# Fitting a nanobody to a bacterial acylphosphatase

A phenylalanine sits just after a pair of prolines in a loop of an acylphosphatase from Bacillaceae, offering a broad, greasy ring to a partner. Here that partner is a nanobody, varied by a script. Every structure and binding outcome below comes from computation, with no measurement behind it.

The target: MECWLMKVYGRVQGVGFRYFTQTEALTLNINGWAKNEDDGTVTVYAIGTASSLEAFLTKVETGPPFAKVKKVTVNKQEEWTNPSTFQIR

The starting nanobody: QVQLVESGGGLVQAGDSLRLSCAASGLTFDNNVLGWFRQAPGREREFVASILWSGKTWYGTDSVKGRFAISRDNAKNTMYLQMNSLKPEDTAVYYCAALDYYTPTDYNEYWGQGTQVTVSS

The two are predicted to dock like this:
Amino acid sequence: MECWLMKVYGRVQGVGFRYFTQTEALTLNINGWAKNEDDGTVTVYAIGTASSLEAFLTKVETGPPFAKVKKVTVNKQEEWTNPSTFQIR
Amino acid sequence: QVQLVESGGGLVQAGDSLRLSCAASGLTFDNNVLGWFRQAPGREREFVASILWSGKTWYGTDSVKGRFAISRDNAKNTMYLQMNSLKPEDTAVYYCAALDYYTPTDYNEYWGQGTQVTVSS
């Protein structure tokens, strides 16, 4: 199990991105959360197996139809807590 | 020139249903992504639903997903939003939008002028 903190850049707010991310996370057994940030980015905190997180990153890079993802940065976390589900914040 | 025109809004009671329509001119609904957005007074515009040319749909929240249904009828060049179990918090101006692709990755983006939906308690 790993924890990835992702920052998603582009047209990613107001386009259903967090709901899309939650839907994909539940399908892939990813716990965590997605949050709109004041700078226009979305932060995604994701916990799962390495293979599931790799698949999840591909979905995040694609986004829902009205989104336009320019970049996703990934920072692997050394200390983390495992939430019981995937939340929209 | 492309125009998207919403209709079907109005004043209704909580618990009622409404069906919004979005008719296009200057643009043929075919290989495009269509969507509905809404904006309540003093709030940012928020995503409600979208539908791809394949018929695949996306919704903005669980509350909307359980009550609203987006659909498209390409033969009539029209998109719909069926809104059931309406609540006062659904009160907003509803806008249709279209992403009209001219390459696999690039598109022109079009917006309607909006239709008012008011839900009284």
């Amino acid at each position: 199990m790993e924890c990835w903190l992702m920052k998603v850049y582009g047209r990613v707010q107001g386009v259903g991105f967090r709901y899309f991310t939650q839907t994909e996370a539940l399908t892939l057994n990813i716990n965590g959360w997605a949050k709109n940030e004041d700078d226009g980015t979305v932060t995604v905190y994701a916990i799962g197996t390495a293979s599931s997180l790799e698949a999840f990153l591909t979905k995040v890079e694609t986004g829902p139809p009205f989104a336009k993802v320019k970049k996703v940065t990934v920072n692997k976390q050394e200390e983390w807590t495992n939430p019981s589900t995937f939340q929209i914040r | 020139q492309v125009q998207l025109v919403e209709s079907g809004g109005g004043l209704v009671q909580a618990g009622d249903s409404l069906r919004l329509s979005c008719a296009a001119s200057g643009l043929t609904f075919d290989n495009n992504v269509l969507g509905w957005f809404r904006q309540a007074p003093g709030r940012e515009r928020e995503f409600v639903a979208s539908i791809l040319w394949s018929g695949k749909t996306w919704y903005g929240t669980d509350s909307v997903k359980g009550r609203f249904a987006i659909s498209r009828d390409n033969a009539k060049n029209t998109m719909y939003l069926q809104m059931n179990s309406l609540k006062p918090e659904d009160t907003a101006v509803y806008y249709c939008a279209a992403l009209d692709y001219y390459t696999p990755t690039d598109y022109n983006e079009y917006w309607g002028q909006g239709t008012q939906v008011t839900v009284s308690s």

Numbering runs sequentially along each chain, rather than by an antibody scheme.

At the start, the target's Phe66 is surrounded by the binder's Val33, Phe37, Ser50, Ala97 and Leu99, while its Pro65 meets Val33, Leu52 and Trp58. The binder's Phe47 covers the target's Val15 and Gly16, Asp62 and Lys65 hydrogen-bond to the target's Tyr19, and Glu109 pairs with its Arg11. This design is the initial running best.

## 1. Glu109 to Trp

The binder's Glu109, in CDR3, forms the salt bridge with the target's Arg11. With tryptophan there, the variant is predicted to bind worse, and no reliable pose emerges. An indole can stack against arginine but cannot balance its charge, so losing the ion pair is a likely cost.

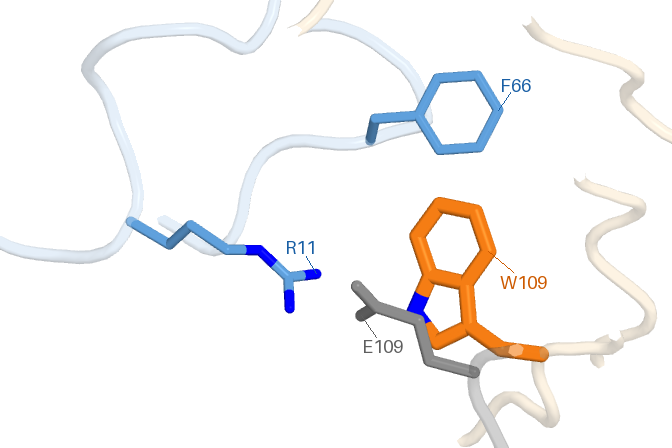
Glu109 to Trp near the target's Arg11 and Phe66, with the old side chain gray, the new one orange and target residues blue. The close-ups each come from a single predicted structure, whose polar contacts are dashed; the discussion ignores those that don't recur across predictions.

## 2. Leu52 to Tyr, Tyr107 to Val

Leu52 in CDR2 rests against the target's Pro65, and Tyr107 in CDR3 grazes its Arg11 and Lys68. Predicted binding is about the same, so the running best stands. Tyr52 keeps the proline contact, while Val107 has no lasting partner. The binder's Leu99 gains contact with Pro65 as Trp58 loses it, perhaps an even trade.

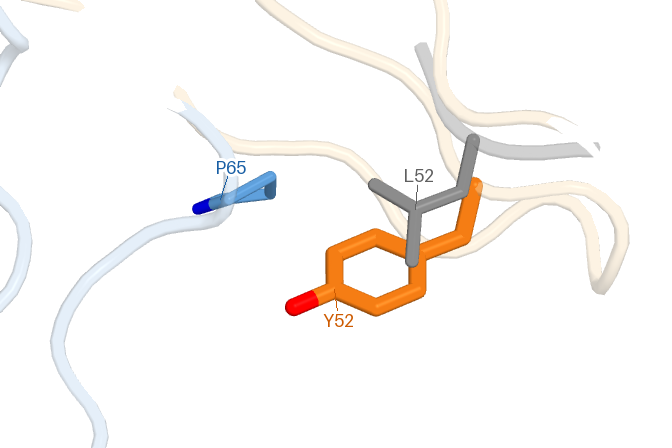
Leu52 to Tyr beside the target's Pro65.

## 3. Gly35 to Tyr

Gly35, in the binder's CDR1, only brushes the target's Phe66. Tyrosine here is predicted to bind worse, leaving the pose uncertain. Glycine has no side chain, and the space it leaves may be what admits the target's ring.

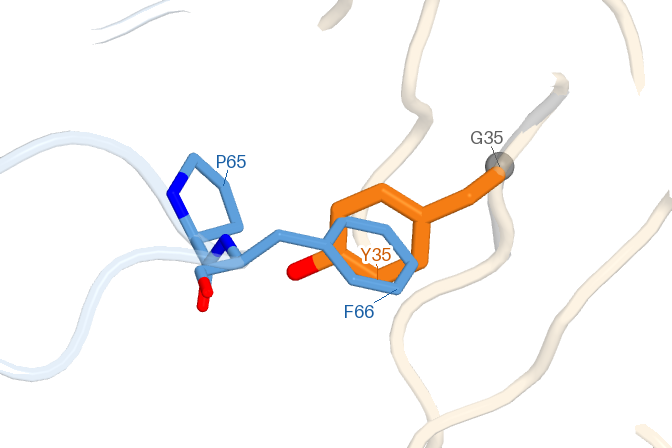
Gly35 to Tyr, laid onto the earlier pose, with the target's Pro65 and Phe66.

## 4. Leu34 to Pro, Tyr107 to Gly

The binder's Leu34 lightly touches the target's Phe66, as Tyr107 does Arg11 and Lys68. The prediction for this pair is worse binding, with no dependable placement. Proline removes a backbone hydrogen-bond donor and glycine adds flexibility, so either could unsettle the binder's shape.

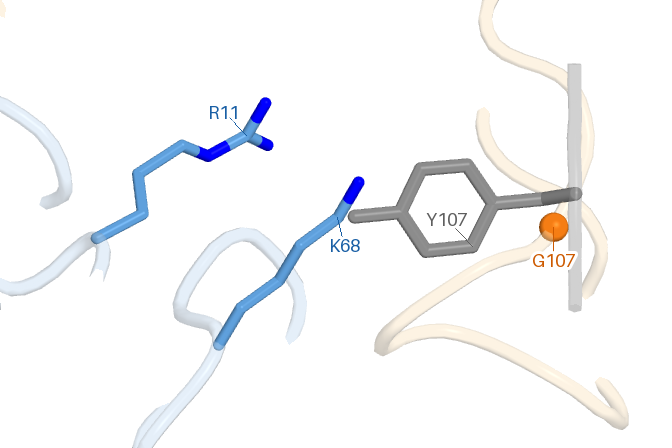
Tyr107 to Gly near the target's Arg11 and Lys68.

## 5. Gly35 to Arg

This swap puts a long, charged chain on the binder where glycine skims the target's Phe66. It is predicted to bind worse, and the complex is poorly defined. Arginine probably crowds the ring, besides bringing charge into greasy surroundings.

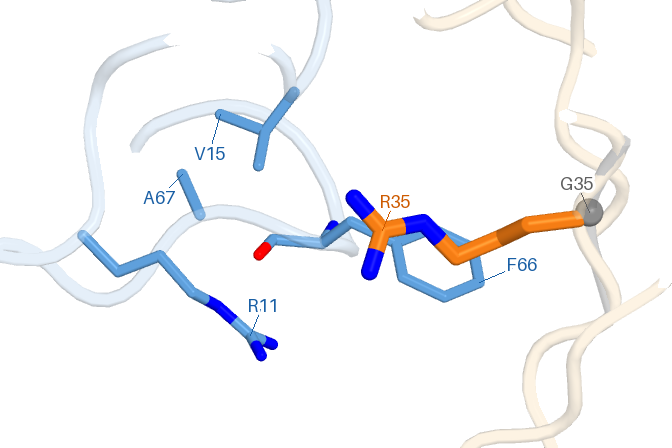
Gly35 to Arg, laid onto the earlier pose, with the target's Arg11, Val15, Phe66 and Ala67.

## 6. Tyr107 to Ser, Glu109 to His

Both CDR3 residues face the target's Arg11: Tyr107 grazes it and Lys68, while Glu109 makes the salt bridge. Together the swaps are predicted to weaken binding, and no trustworthy pose results. Histidine cannot supply a negative charge, which echoes variant 1, though the serine may share the blame.

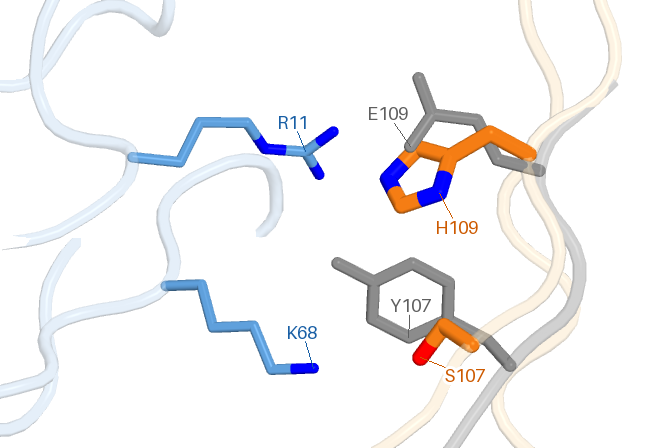
Tyr107 to Ser and Glu109 to His, laid onto the earlier pose, with the target's Arg11 and Lys68.

## 7. Gly35 to Ile

Isoleucine offers a compact hydrocarbon in place of the binder's glycine at the edge of the target's Phe66. Predicted binding is worse, with no settled docking position. A greasy side chain should suit phenylalanine chemically, so the trouble is more likely size.

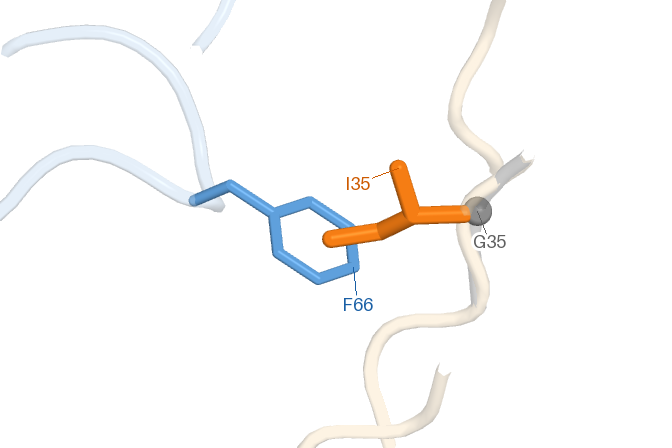
Gly35 to Ile, laid onto the earlier pose, with the target's Phe66.

## 8. Trp58 to Ile, Leu99 to His

Trp58 in CDR2 lies against the target's Phe20 and Pro65, and Leu99 in CDR3 against Phe66. This variant is predicted to bind worse and cannot be placed with confidence. One swap shrinks a broad aromatic surface and the other makes a greasy contact more polar. Either could account for the loss.

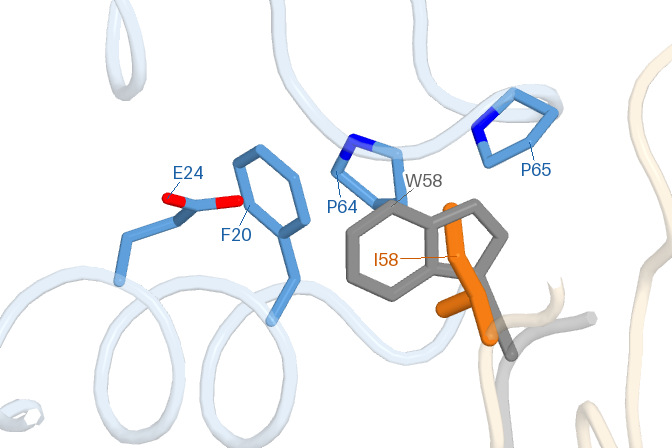
Trp58 to Ile near the target's Phe20, Glu24, Pro64 and Pro65.

## 9. Tyr107 to Asn

Here the binder's Tyr107, in light contact with the target's Arg11 and Lys68, changes alone. Asparagine is predicted to bind worse, and the pose becomes unclear. So faint a contact hardly explains this, especially as valine was tolerated alongside Tyr52. A short polar residue may support CDR3 poorly.

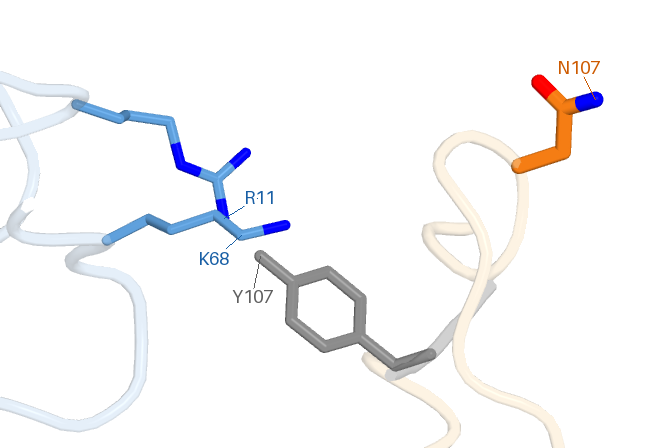
Tyr107 to Asn, laid onto the earlier pose, with the target's Arg11 and Lys68.

## 10. Gly35 to His

Histidine brings a small polar ring to the binder's position 35, where glycine just reaches the target's Phe66. Worse binding is predicted, again without a credible pose. Aromatic, charged, aliphatic and polar replacements all fare alike, suggesting that this position needs to stay empty.

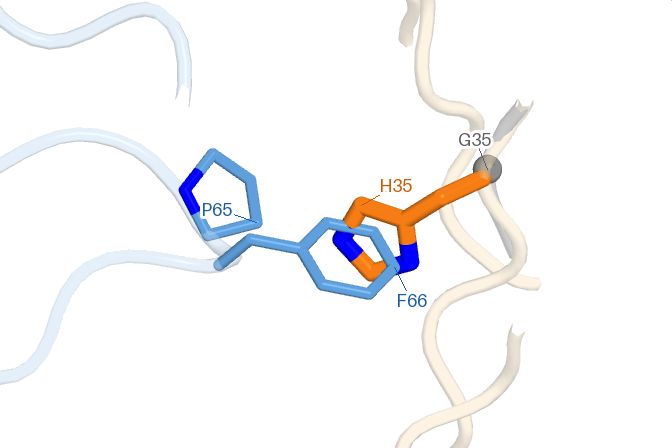
Gly35 to His, laid onto the earlier pose, with the target's Pro65 and Phe66.

## 11. Ser50 to Lys, Tyr101 to Ser

Ser50 in CDR2 sits against the target's Phe66, and Tyr101 in CDR3 brushes Pro65. The pair is predicted to bind worse, with no convincing arrangement of the chains. A long, charged lysine seems a poor neighbour for the ring, but its effect cannot be separated from losing the tyrosine.

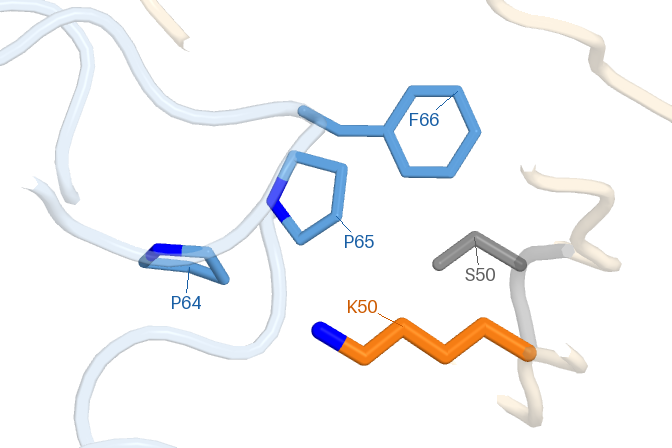
Ser50 to Lys near the target's Pro64, Pro65 and Phe66.

## 12. Asn108 to Tyr

The binder's Asn108, in CDR3, has no consistent contact with the target. The tyrosine variant is predicted to bind worse, its pose unresolved. No lost contact explains this, though added bulk could disturb the loop next to Glu109.

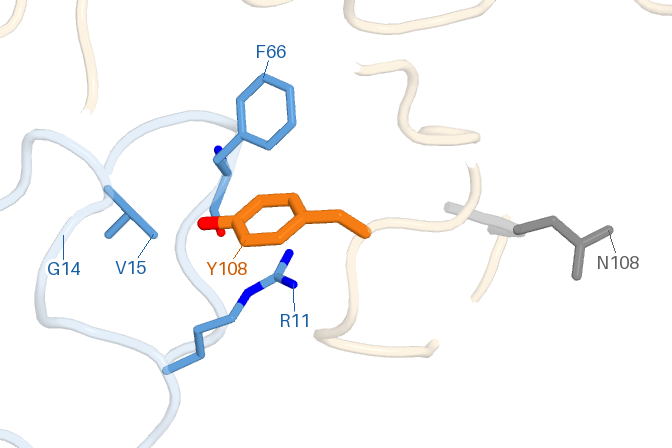
Asn108 to Tyr, laid onto the earlier pose, with the target's Arg11, Gly14, Val15 and Phe66.

## 13. Tyr102 to Phe

This swap removes a hydroxyl from a CDR3 residue with no stable target contact. It is predicted to bind better and becomes the running best. Phe102 also stays off the target, but the binder's Leu99 now reaches the target's Pro65 while Leu52 lets go of it. The benefit is probably indirect, perhaps a shift in how CDR3 sits.

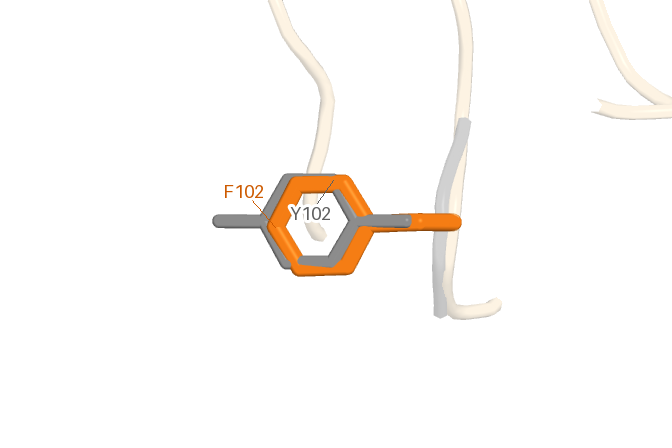
Tyr102 to Phe, with the old binder laid onto the new pose and no target residue close enough to draw.

## 14. Phe29 to Ser, Trp53 to Arg

Neither Phe29 in CDR1 nor Trp53 in CDR2 holds a steady contact with the target. Replacing both is predicted to improve binding, and they carry forward with Phe102 in the running best. The new residues make no lasting contact either, so the interface offers no explanation, and neither swap can claim the credit alone.

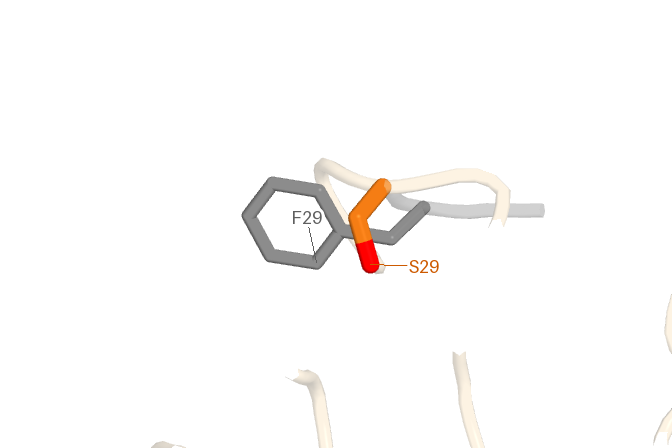
Phe29 to Ser, with no target residue close enough to draw.

## 15. Ser50 to Leu

The binder's small Ser50 borders the target's Phe66. Leucine in its place is predicted to bind worse. Yet Leu50 touches both Pro65 and Phe66, and the binder's Trp58 picks up the target's Phe20. More contact need not mean a better fit: the larger side chain may nudge the target's loop out of its preferred seat.

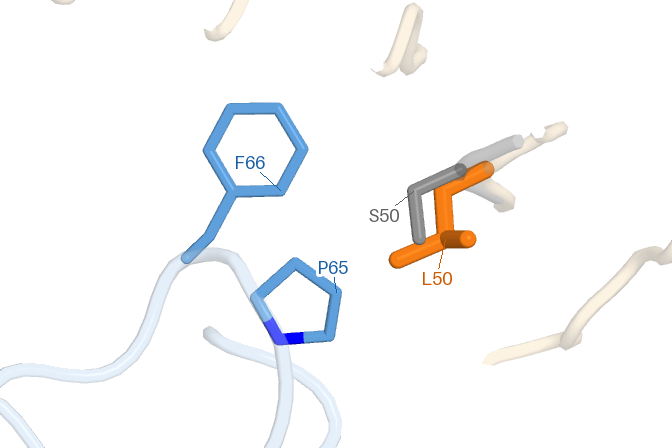
Ser50 to Leu beside the target's Pro65 and Phe66.

## 16. Leu52 to Ser

In the running best, the binder's Leu52 no longer keeps hold of the target. With serine, the variant is predicted to bind far better and becomes the new running best. Ser52 makes no steady contact itself, but the binder's Asp62 regains its hydrogen bond to the target's Tyr19 and also nestles against that residue. Trimming an idle side chain may let the two surfaces settle together.

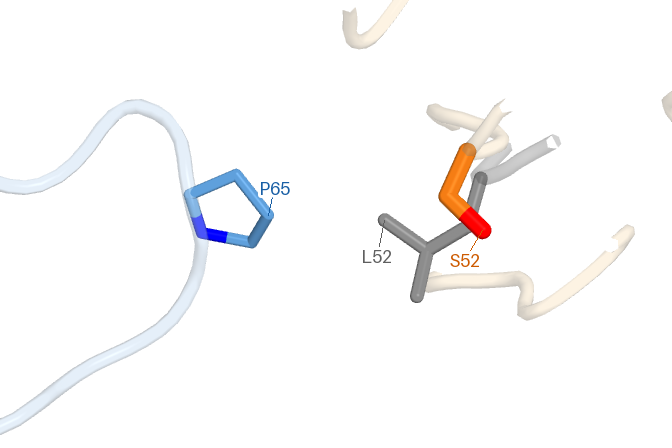
Leu52 to Ser near the target's Pro65.

## 17. Tyr107 to Arg

The binder's Tyr107 now leans on the target's Lys68. Arginine leaves predicted binding about level and is not kept. It hydrogen-bonds to the backbone of the target's Pro65 and Ala67, but also brings positive charge close to Arg11. The attraction and repulsion plausibly cancel.

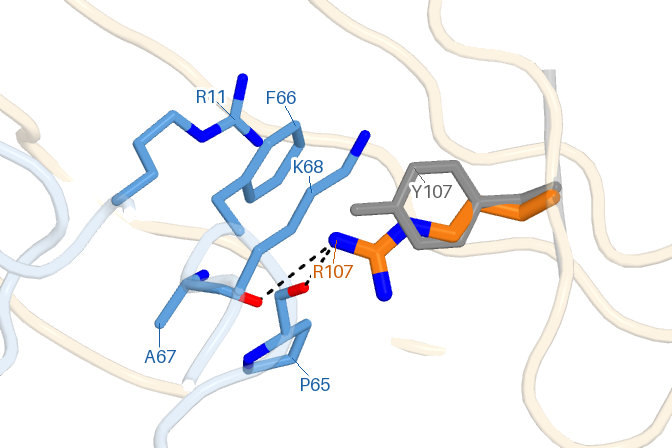
Tyr107 to Arg among the target's Arg11, Pro65, Phe66, Ala67 and Lys68.

## 18. Ser50 to Asp, Tyr107 to Ala

The binder's Ser50 touches the target's Phe66, and Tyr107 its Lys68. This combination is predicted to bind far worse. Asp50 presses against Pro65 and Phe66, while Ala107 loses touch with the target. The binder's Trp58 gains the target's Phe20 and Thr23, but Asp62 loses its hydrogen bond to Tyr19. A carboxylate against nonpolar rings is probably costly, although the alanine may contribute too.

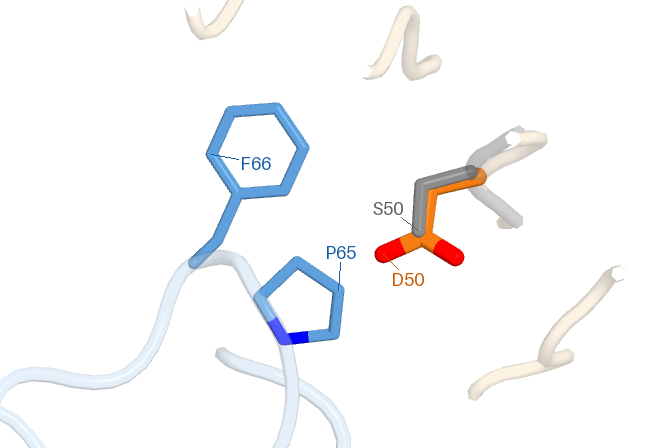
Ser50 to Asp beside the target's Pro65 and Phe66.

## 19. Tyr101 to Leu

Tyr101 in CDR3 makes only glancing contact with the target's Pro65. The leucine variant is predicted to bind worse. Leu101 has no steady target contact, and a new hydrogen bond from the binder's Tyr107 to the target's Lys68 does not compensate. The aromatic ring may help shape CDR3 or shelter the proline.

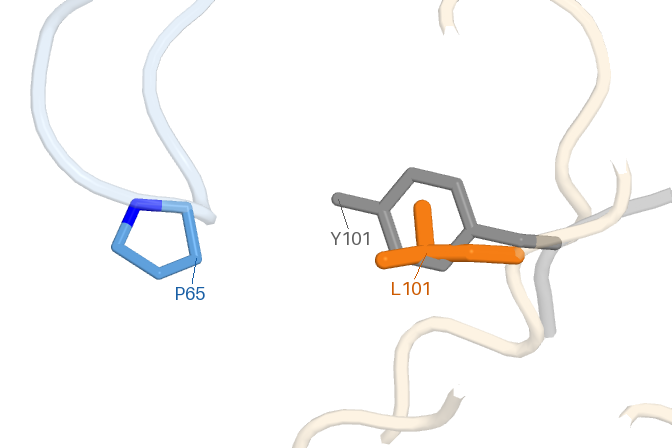
Tyr101 to Leu near the target's Pro65.

## The best design and what the target wants

The overall best is variant 16: QVQLVESGGGLVQAGDSLRLSCAASGLTSDNNVLGWFRQAPGREREFVASISRSGKTWYGTDSVKGRFAISRDNAKNTMYLQMNSLKPEDTAVYYCAALDYFTPTDYNEYWGQGTQVTVSS

It carries Phe29 to Ser, Leu52 to Ser, Trp53 to Arg and Tyr102 to Phe. It is predicted to bind far better than the start, with a confidently modelled interface, although none of these new side chains steadily touches the target.

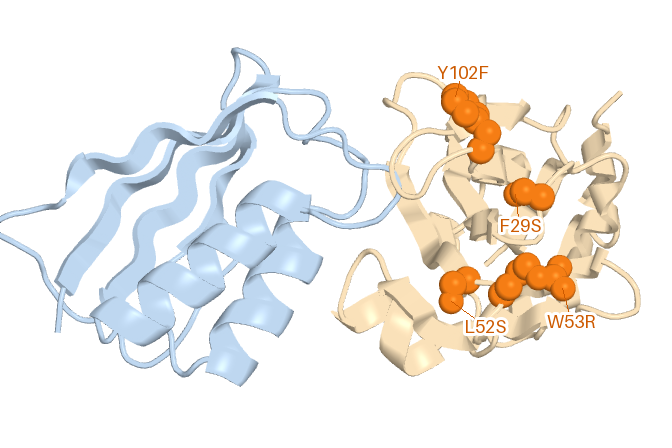
The final complex, with the target pale blue, the binder pale orange and side chains that differ from the start as orange spheres.

The predictions favor a roomy, mostly nonpolar pocket for the target's Phe66, lined by the binder's Phe37, Ser50, Ala97 and Leu99, with Gly35 left bare and position 50 small and uncharged. The target's Pro65 takes hydrophobic cover from Val33, Leu99 and Trp58, whose broad ring also reaches Pro64.

Around that core, the binder's aromatic Phe47 covers the target's Val15 and Gly16 and makes a backbone hydrogen bond with Gly14. Acidic side chains suit the polar anchors, Asp62 for the target's Tyr19 and Glu109 for its Arg11. Tyrosine serves well at 101 and at 107, against the target's Lys68, though arginine does about as well at 107.

The predictions argue against filling position 35, adding bulk or charge at 50, giving up the acid at 109, or placing asparagine at 107 or tyrosine at 108. They favor keeping the core intact and adjusting residues outside it, most clearly with a small serine at 52.